The target is a bacterial DUF736 domain-containing protein.

Target sequence: MSTIIGTVRKNEDGSYRGNLKTLTVRAEIDIVPLDNPGPNGPHFRIFASTGFEAGAVWRKTSRTNGTPYLSFKLDAPELPQTLYGNMGRQPGQDDEDVLCLIWSRD

Starting antibody Fv, with VH and VL each numbered sequentially: VH: EVQLVESGGGLVQPGGSLRLSCAASGFTISNYWMHWVRQAPGKGLEWVAVVKTSLGKTNYADSVKGRFTISADTSKNTAYLQMNSLRAEDTAVYYCSRYGFDPYRALYYWGQGTLVTVSS VL: DIQMTQSPSSLSASVGDRVTITCRASQDASFRLAWYQQKPGKAPKLLIYSATNLESGVPSRFSGSRSGTDFTLTISSLQPEDFATYYCQQGSYSSTRWTFGQGTKVEIK

The two are predicted to dock like this:
Amino acid sequence: MSTIIGTVRKNEDGSYRGNLKTLTVRAEIDIVPLDNPGPNGPHFRIFASTGFEAGAVWRKTSRTNGTPYLSFKLDAPELPQTLYGNMGRQPGQDDEDVLCLIWSRD
Amino acid sequence: EVQLVESGGGLVQPGGSLRLSCAASGFTISNYWMHWVRQAPGKGLEWVAVVKTSLGKTNYADSVKGRFTISADTSKNTAYLQMNSLRAEDTAVYYCSRYGFDPYRALYYWGQGTLVTVSS
Amino acid sequence: DIQMTQSPSSLSASVGDRVTITCRASQDASFRLAWYQQKPGKAPKLLIYSATNLESGVPSRFSGSRSGTDFTLTISSLQPEDFATYYCQQGSYSSTRWTFGQGTKVEIK
Repeated sequence: MSTIIGTVRKNEDGSYRGNLKTLTVRAEIDIVPLDNPGPNGPHFRIFASTGFEAGAVWRKTSRTNGTPYLSFKLDAPELPQTLYGNMGRQPGQDDEDVLCLIWSRD
Repeated sequence: EVQLVESGGGLVQPGGSLRLSCAASGFTISNYWMHWVRQAPGKGLEWVAVVKTSLGKTNYADSVKGRFTISADTSKNTAYLQMNSLRAEDTAVYYCSRYGFDPYRALYYWGQGTLVTVSS
Repeated sequence: DIQMTQSPSSLSASVGDRVTITCRASQDASFRLAWYQQKPGKAPKLLIYSATNLESGVPSRFSGSRSGTDFTLTISSLQPEDFATYYCQQGSYSSTRWTFGQGTKVEIK
């Protein structure tokens, strides 16, 4: 089961900016690339507007069709458990730079 | 240890040209946004130009666009600023600086600066 | 471009004073703002990154804050080594351009 919990836009510098919106969480976030990532990542870090590091993002390749995608992890004291999911363009979204954080209960 | 060393400053006449170098050590410049920032005597800091070679991206302040060209040679781990059609208002100390997202998202590393004087 | 309006342009203060310097961004800059200290003849030194994070080795009397597009550098108790010029800087939020504030010179009263 998948639920959108945030929306971000890619900037010219390769970072993303946007927000999280869940039942109780409303936060501005920046998703910024690591300057020297390892081959297996993480490839990005997720920061809240307070500067708190709230998670990470990995560049992955789909085993089904070989296409690239982004997966995220969110971890913070106010979350009852770590959140996992993917960043992807919503169907019908014409702007390739606009991505959603799609939470997975798995 | 990260180090940045600027060179190539000097006295040049208006309309002349000069090339500044920023030799980097302790890191690979292609992984970072490399900047030039200048400071005229008695004045504040002014951003001039940036390059990220791994992305093929450059940008310039409006005051220098069309006259200055920023580049980098990854084999020499060196960034450059080619300055053409120099004017008196280009007189400044020119600093090289490194911008990275991790951890600072800021211009943490700076060179010592090199002085460019544009005068008749 | 994001314009950074820094104030005041200069101030006079005594050792022990609380000093406040502000920068206002012309549009949303997120938390991508840094504060620098510069002494005569020296390159700038990073004090605060990401609006509020104190750089390693910088004394705790320095602090940064953000409220919307307003950013503040505070020195809680000014020391003799703090007389310098301070700059805010914003960069690369939605483009690959960077902007400094005009600077604030902190002088001995």

All structures and binding outcomes here are computed predictions, untested by experiment.

## Round 1: VL Thr96

The first replacement is VL Thr96 to Ser in CDR-L3, where the threonine rests against target Glu12. The variant scores below the starting design, which remains the incumbent. Serine keeps the contact and adds a hydrogen bond to Glu12, but this apparently does not repay the loss of threonine's methyl group.

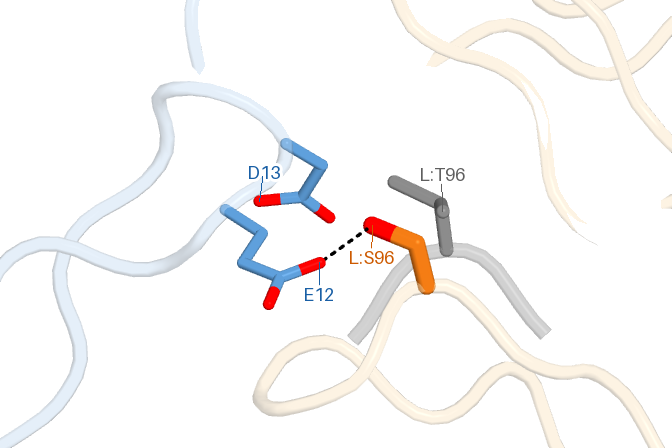
VL Thr96 to Ser near target Glu12 and Asp13, with the old side chain gray, the new one orange and target residues blue. Throughout, dashed lines are the polar contacts of just the one model drawn; only those that persist from model to model count as bonds in the text.

## Round 2: VL Ser30

VL Ser30, which touches target Arg17 from CDR-L1, changes to Trp. This is predicted to strengthen binding and is carried forward. Tryptophan spans target Arg17, Gly18 and Glu28 and hydrogen-bonds to Glu28. Its broad coverage of these strands probably outweighs a lost salt bridge between VL Asp28 and target Arg17.

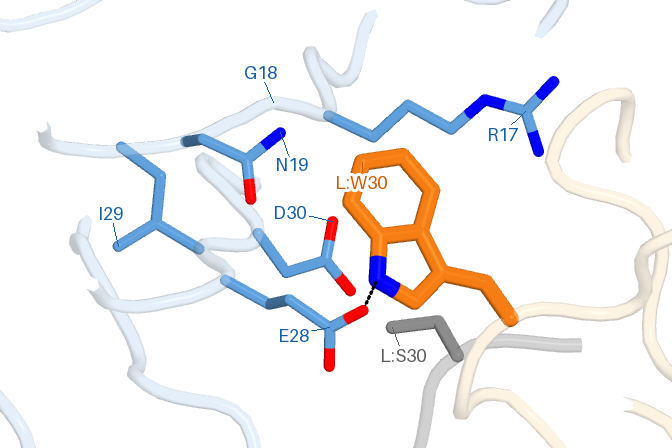
VL Ser30 to Trp beside target Arg17, Gly18 and Glu28.

## Round 3: VH Leu55 and VL Tyr93

VH Leu55 to Phe is paired with VL Tyr93 to His. The leucine, in CDR-H2, has no lasting target contact, while the tyrosine meets target Asn11 and Arg17. The pair is superior by the score, and both enter the incumbent.

Phenylalanine reaches target Glu12, Asp13 and Gly14, histidine retains only Arg17, and VH Lys57 loses its hydrogen bond to the target Glu12 backbone. The added aromatic contact may help, but neither replacement can be credited separately.

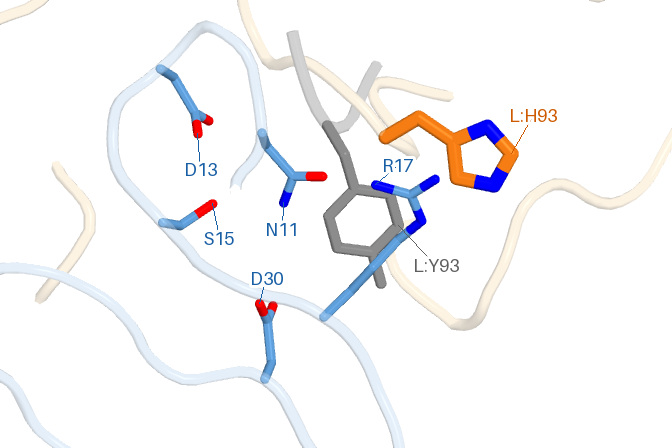
VL Tyr93 to His near target Asn11 and Arg17.

## Round 4: VL Arg32

VL Arg32 to Lys alters a CDR-L1 residue that forms salt bridges with target Asp13 and Asp30 and a hydrogen bond with Ser15. The variant is a far poorer predicted binder. Lysine keeps only the Asp30 bridge and lies near the like-charged target Arg17. Its single amino group probably cannot span the partners that arginine's wide guanidinium group joins.

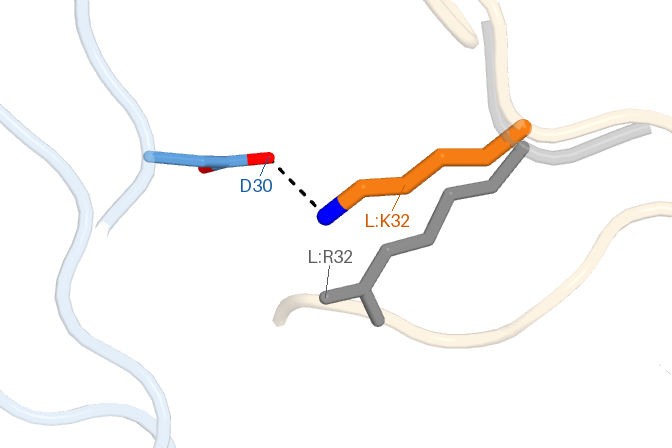
VL Arg32 to Lys by target Asp30, with the old binder laid onto the new pose.

## Round 5: VL Arg32

Next, VL Arg32 changes to Ser, again at the junction of target Asp13, Ser15 and Asp30. The result scores far below the incumbent. No reliable binding arrangement emerges, plausibly because serine has neither the reach nor the charge to engage the aspartates.

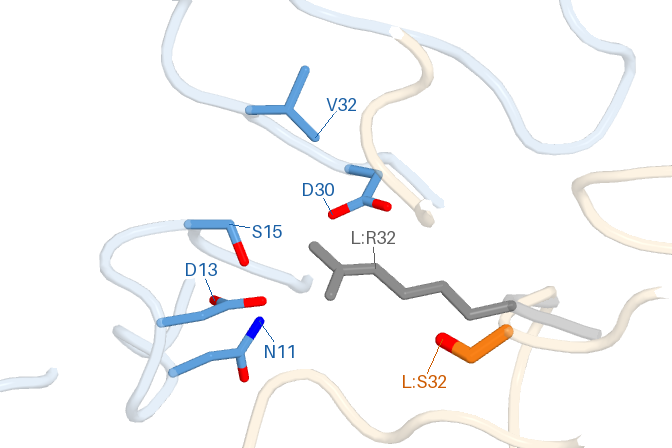
VL Arg32 to Ser, laid onto the earlier pose near target Asp13, Ser15 and Asp30.

## Round 6: VH Arg105

VH Arg105, lying against target Phe47 in CDR-H3, is replaced by Phe. This is expected to reduce affinity and is not kept. The ring meets target Val32 instead, and VH Asn31 loses its hydrogen bond to target Asn36. Arginine's long, flexible side chain may reach Phe47 more easily than a rigid ring can.

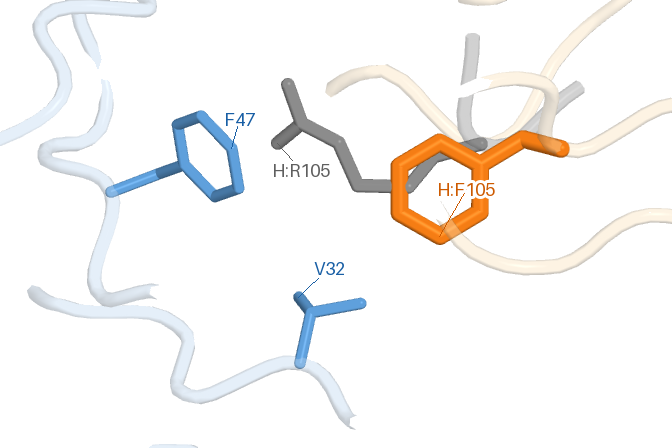
VH Arg105 to Phe beside target Val32 and Phe47.

## Round 7: VH Phe101

VH Phe101 to Val changes a CDR-H3 residue that contacts target Asp13, Ser15, Val32 and Pro33 and hydrogen-bonds through its backbone to Asp35. The variant is a better predicted binder and becomes the incumbent. Valine preserves the backbone bond and the Val32 contact, and now meets target Leu34, Arg45 and Phe47. The compact, branched side chain seems to fit this largely hydrophobic patch better.

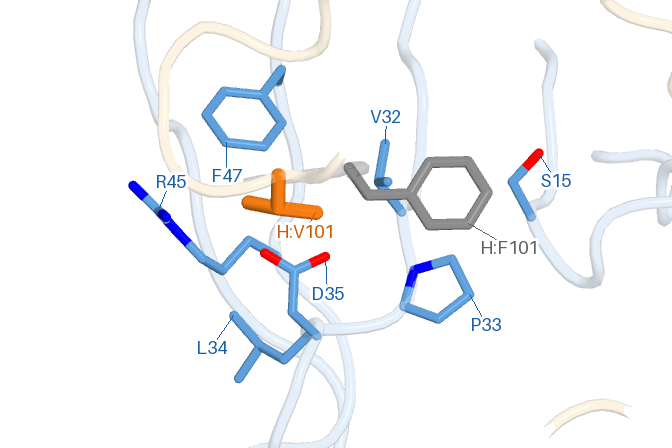
VH Phe101 to Val among target Val32, Leu34, Arg45 and Phe47.

## Round 8: VL Arg32

VL Arg32 to Lys returns in the new incumbent, where arginine still links target Asp13, Ser15 and Asp30. It is predicted to weaken binding greatly. Again only the Asp30 bridge survives, and VH Lys57, Asp102 and Arg105 also lose target contacts. Positive charge alone appears insufficient in either background.

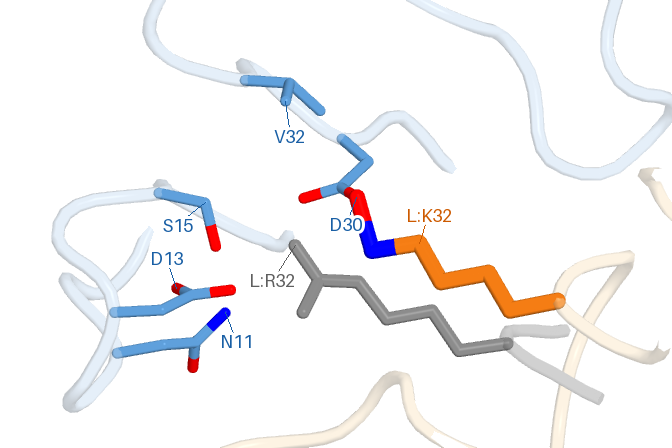
VL Arg32 to Lys near target Asp13, Ser15 and Asp30.

## Round 9: VL Ser95

VL Ser95, a CDR-L3 residue that only grazes target Glu12, changes to Arg. The variant is far inferior by the score, and its placement on the target is uncertain. Despite the acidic target residues nearby, there may be too little room for arginine.

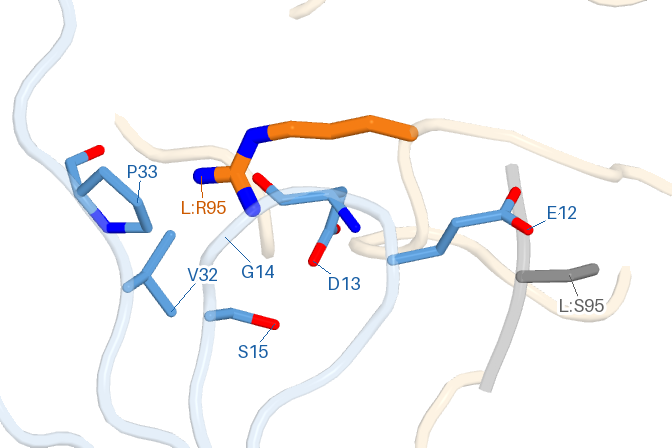
VL Ser95 to Arg, laid onto the earlier pose near target Glu12 and Asp13.

## Round 10: VH Arg105

VH Arg105 to Gly removes the side chain that leans on target Phe47. A large reduction in affinity is expected, and no dependable pose is found. Glycine cannot supply that contact and may also loosen CDR-H3.

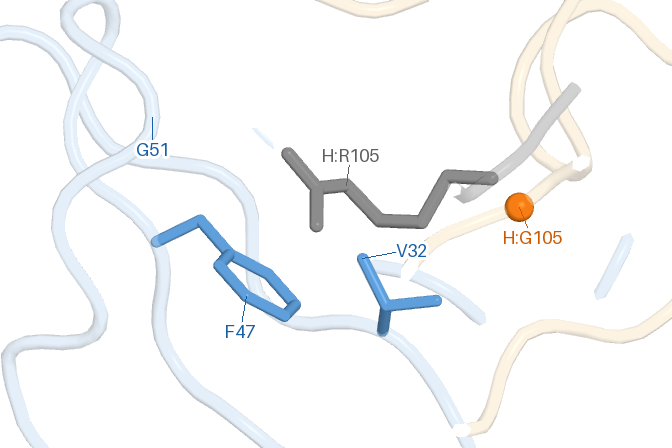
VH Arg105 to Gly near target Val32 and Phe47.

## Round 11: VL Arg32

VL Arg32 to Phe puts a ring in place of the group bonded to target Asp13, Ser15 and Asp30. This scores far below the incumbent, with no trustworthy model of the complex. Bulk without charge or hydrogen-bond donors presumably leaves the aspartates unsatisfied.

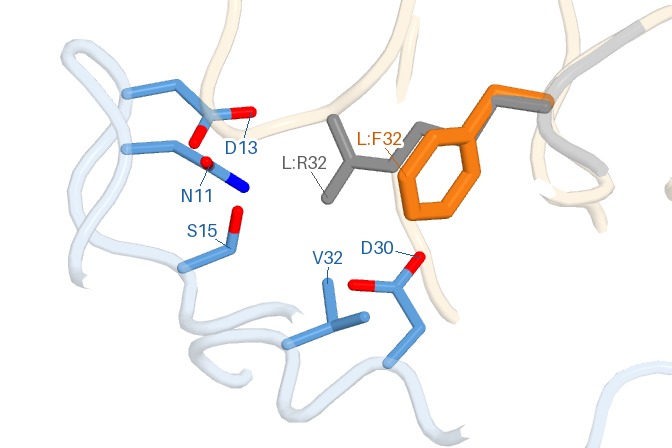
VL Arg32 to Phe, laid onto the earlier pose near target Asp13, Ser15 and Asp30.

## Round 12: VL Ser95

VL Ser95, at the fringe of target Glu12, is replaced by Leu. The variant is a much poorer predicted binder and cannot be placed reliably. Since both a charged and a nonpolar larger residue fare badly, crowding is a plausible cause.

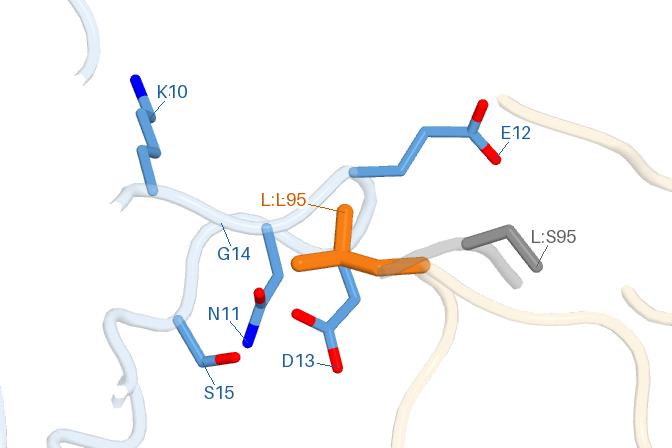
VL Ser95 to Leu, laid onto the earlier pose near target Asn11, Glu12 and Asp13.

## Round 13: VL Asn53

VL Asn53 to Ser shortens a CDR-L2 residue that brushes target Ser49, Thr50 and Gly51. Binding is predicted to weaken sharply. Serine makes no persistent contact, and the VH side rearranges: its Lys52, Pro103 and Tyr104 gain contacts, while its Val101 loses target Val32, Leu34 and Asp35. The faint local contacts do not explain so large an effect.

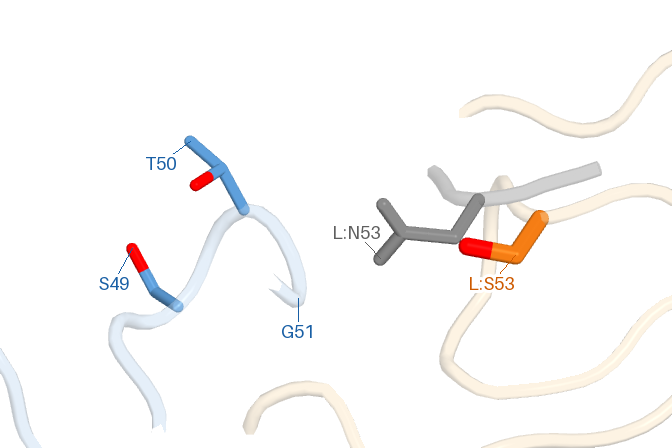
VL Asn53 to Ser beside target Ser49, Thr50 and Gly51.

## Round 14: VL Ser95

VL Ser95 to Gly removes the side chain skimming target Glu12. The result is far inferior by the score. Glycine only grazes target Asp13, VL His93 and Thr96 lose backbone hydrogen bonds to the target, and VH Lys57 loses its salt bridge to target Glu12. Crowding cannot account for this, so serine may also help hold CDR-L3 in shape.

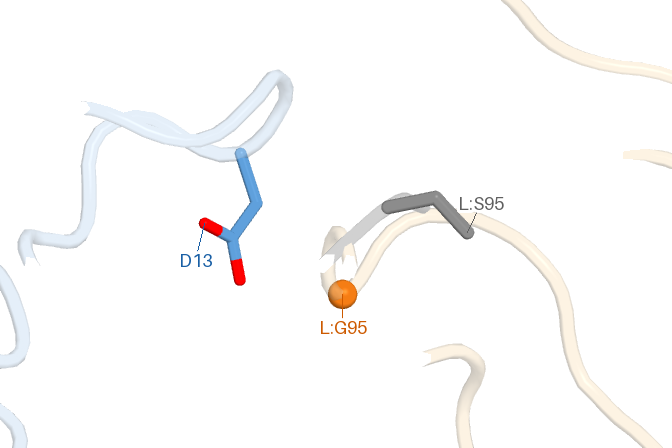
VL Ser95 to Gly by target Asp13, with the old binder laid onto the new pose.

## Round 15: VH Tyr32

VH Tyr32, which lies against target Asp35 in CDR-H1, changes to Ser. This is expected to reduce affinity greatly, and the binding arrangement becomes uncertain. The ring probably provides support for this target loop that serine is too short to give.

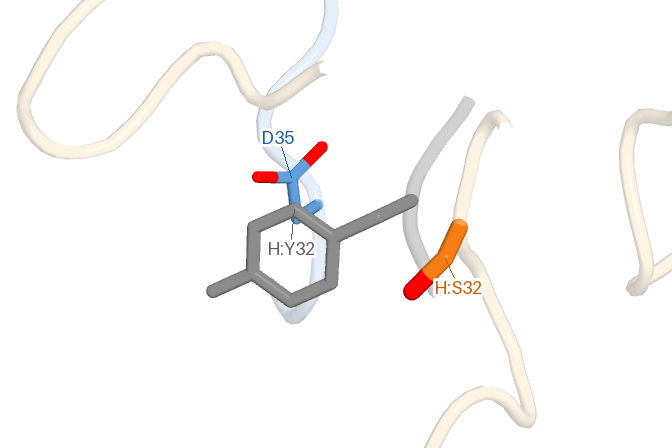
VH Tyr32 to Ser near target Asp35.

## Round 16: VH Phe55

VH Phe55 to Ser replaces the ring covering target Asp13 and Gly14. The variant scores far below the incumbent. Serine has no stable contact, and new interactions between VH Asn31 and target Asp35 do not compensate. This suggests that the ring matters, without settling its share of the gain in round 3.

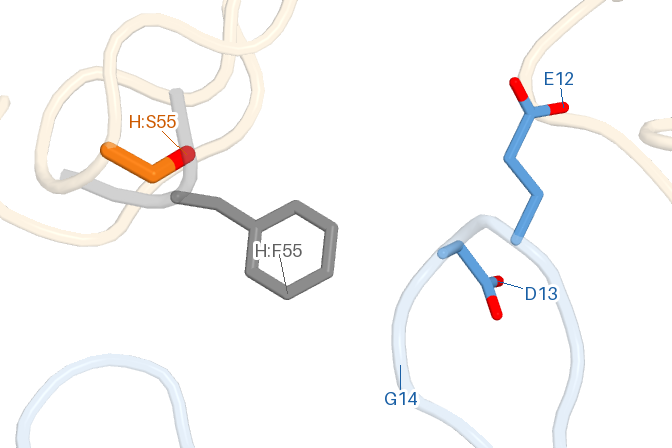
VH Phe55 to Ser beside target Glu12, Asp13 and Gly14.

## Round 17: VL Ser94

VL Ser94, in light contact with target Asn11 and Glu12, is replaced by Asn. This is expected to enhance affinity and is retained. Asparagine itself only grazes Glu12, but VL Ser95 gains hydrogen bonds to the target Glu12 and Asp13 backbone and the Asp13 side chain. VL His93 loses its target contacts, and VL Thr96 a backbone bond. The benefit therefore seems indirect, arising from a repositioned CDR-L3.

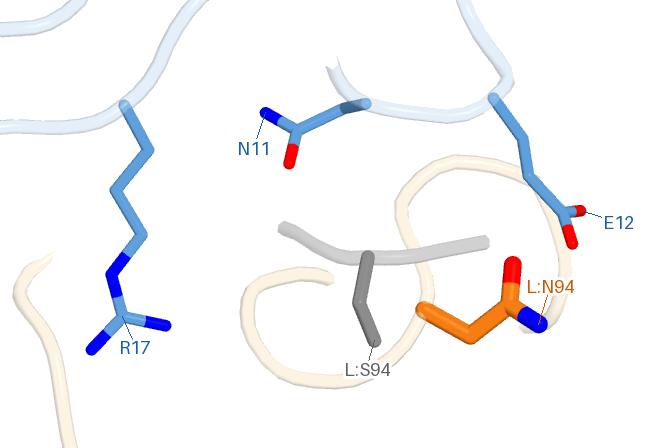
VL Ser94 to Asn near target Asn11, Glu12 and Arg17.

## The resulting design and the target's preferences

The best design is the incumbent after round 17, carrying VH Phe55 and Val101 with VL Trp30, His93 and Asn94. It is a far better predicted binder than the start, with a confidently modelled interface.

Final sequence: VH: EVQLVESGGGLVQPGGSLRLSCAASGFTISNYWMHWVRQAPGKGLEWVAVVKTSFGKTNYADSVKGRFTISADTSKNTAYLQMNSLRAEDTAVYYCSRYGVDPYRALYYWGQGTLVTVSS VL: DIQMTQSPSSLSASVGDRVTITCRASQDAWFRLAWYQQKPGKAPKLLIYSATNLESGVPSRFSGSRSGTDFTLTISSLQPEDFATYYCQQGSHNSTRWTFGQGTKVEIK

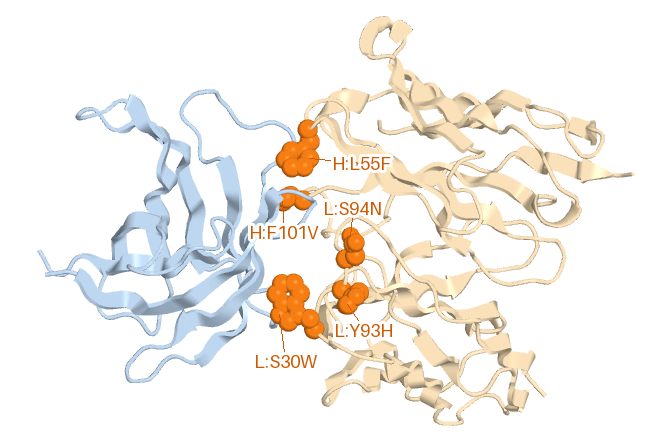
The final complex, with the target pale blue, the binder pale orange and side chains that differ from the start as orange spheres.

The predictions favor arginine at VL 32, joining target Asp13, Ser15 and Asp30, over every alternative tried. They favor aromatic rings at VL 30 over target Arg17, at VH 55 over target Asp13 and Gly14, and at VH 32 against target Asp35. Around target Val32, Leu34 and Phe47, they prefer a compact valine at VH 101 and a long arginine at VH 105.

Facing target Glu12 and Asp13, the favored CDR-L3 residues are modest in size and polar: VL Asn94, Ser95 and Thr96. The predictions argue against substituting VL Arg32, trimming the aromatic contacts in CDR-H1 and CDR-H2, or placing bulk or glycine at VL 95. They also caution against treating lightly touching residues, such as VL Asn53, as free to change.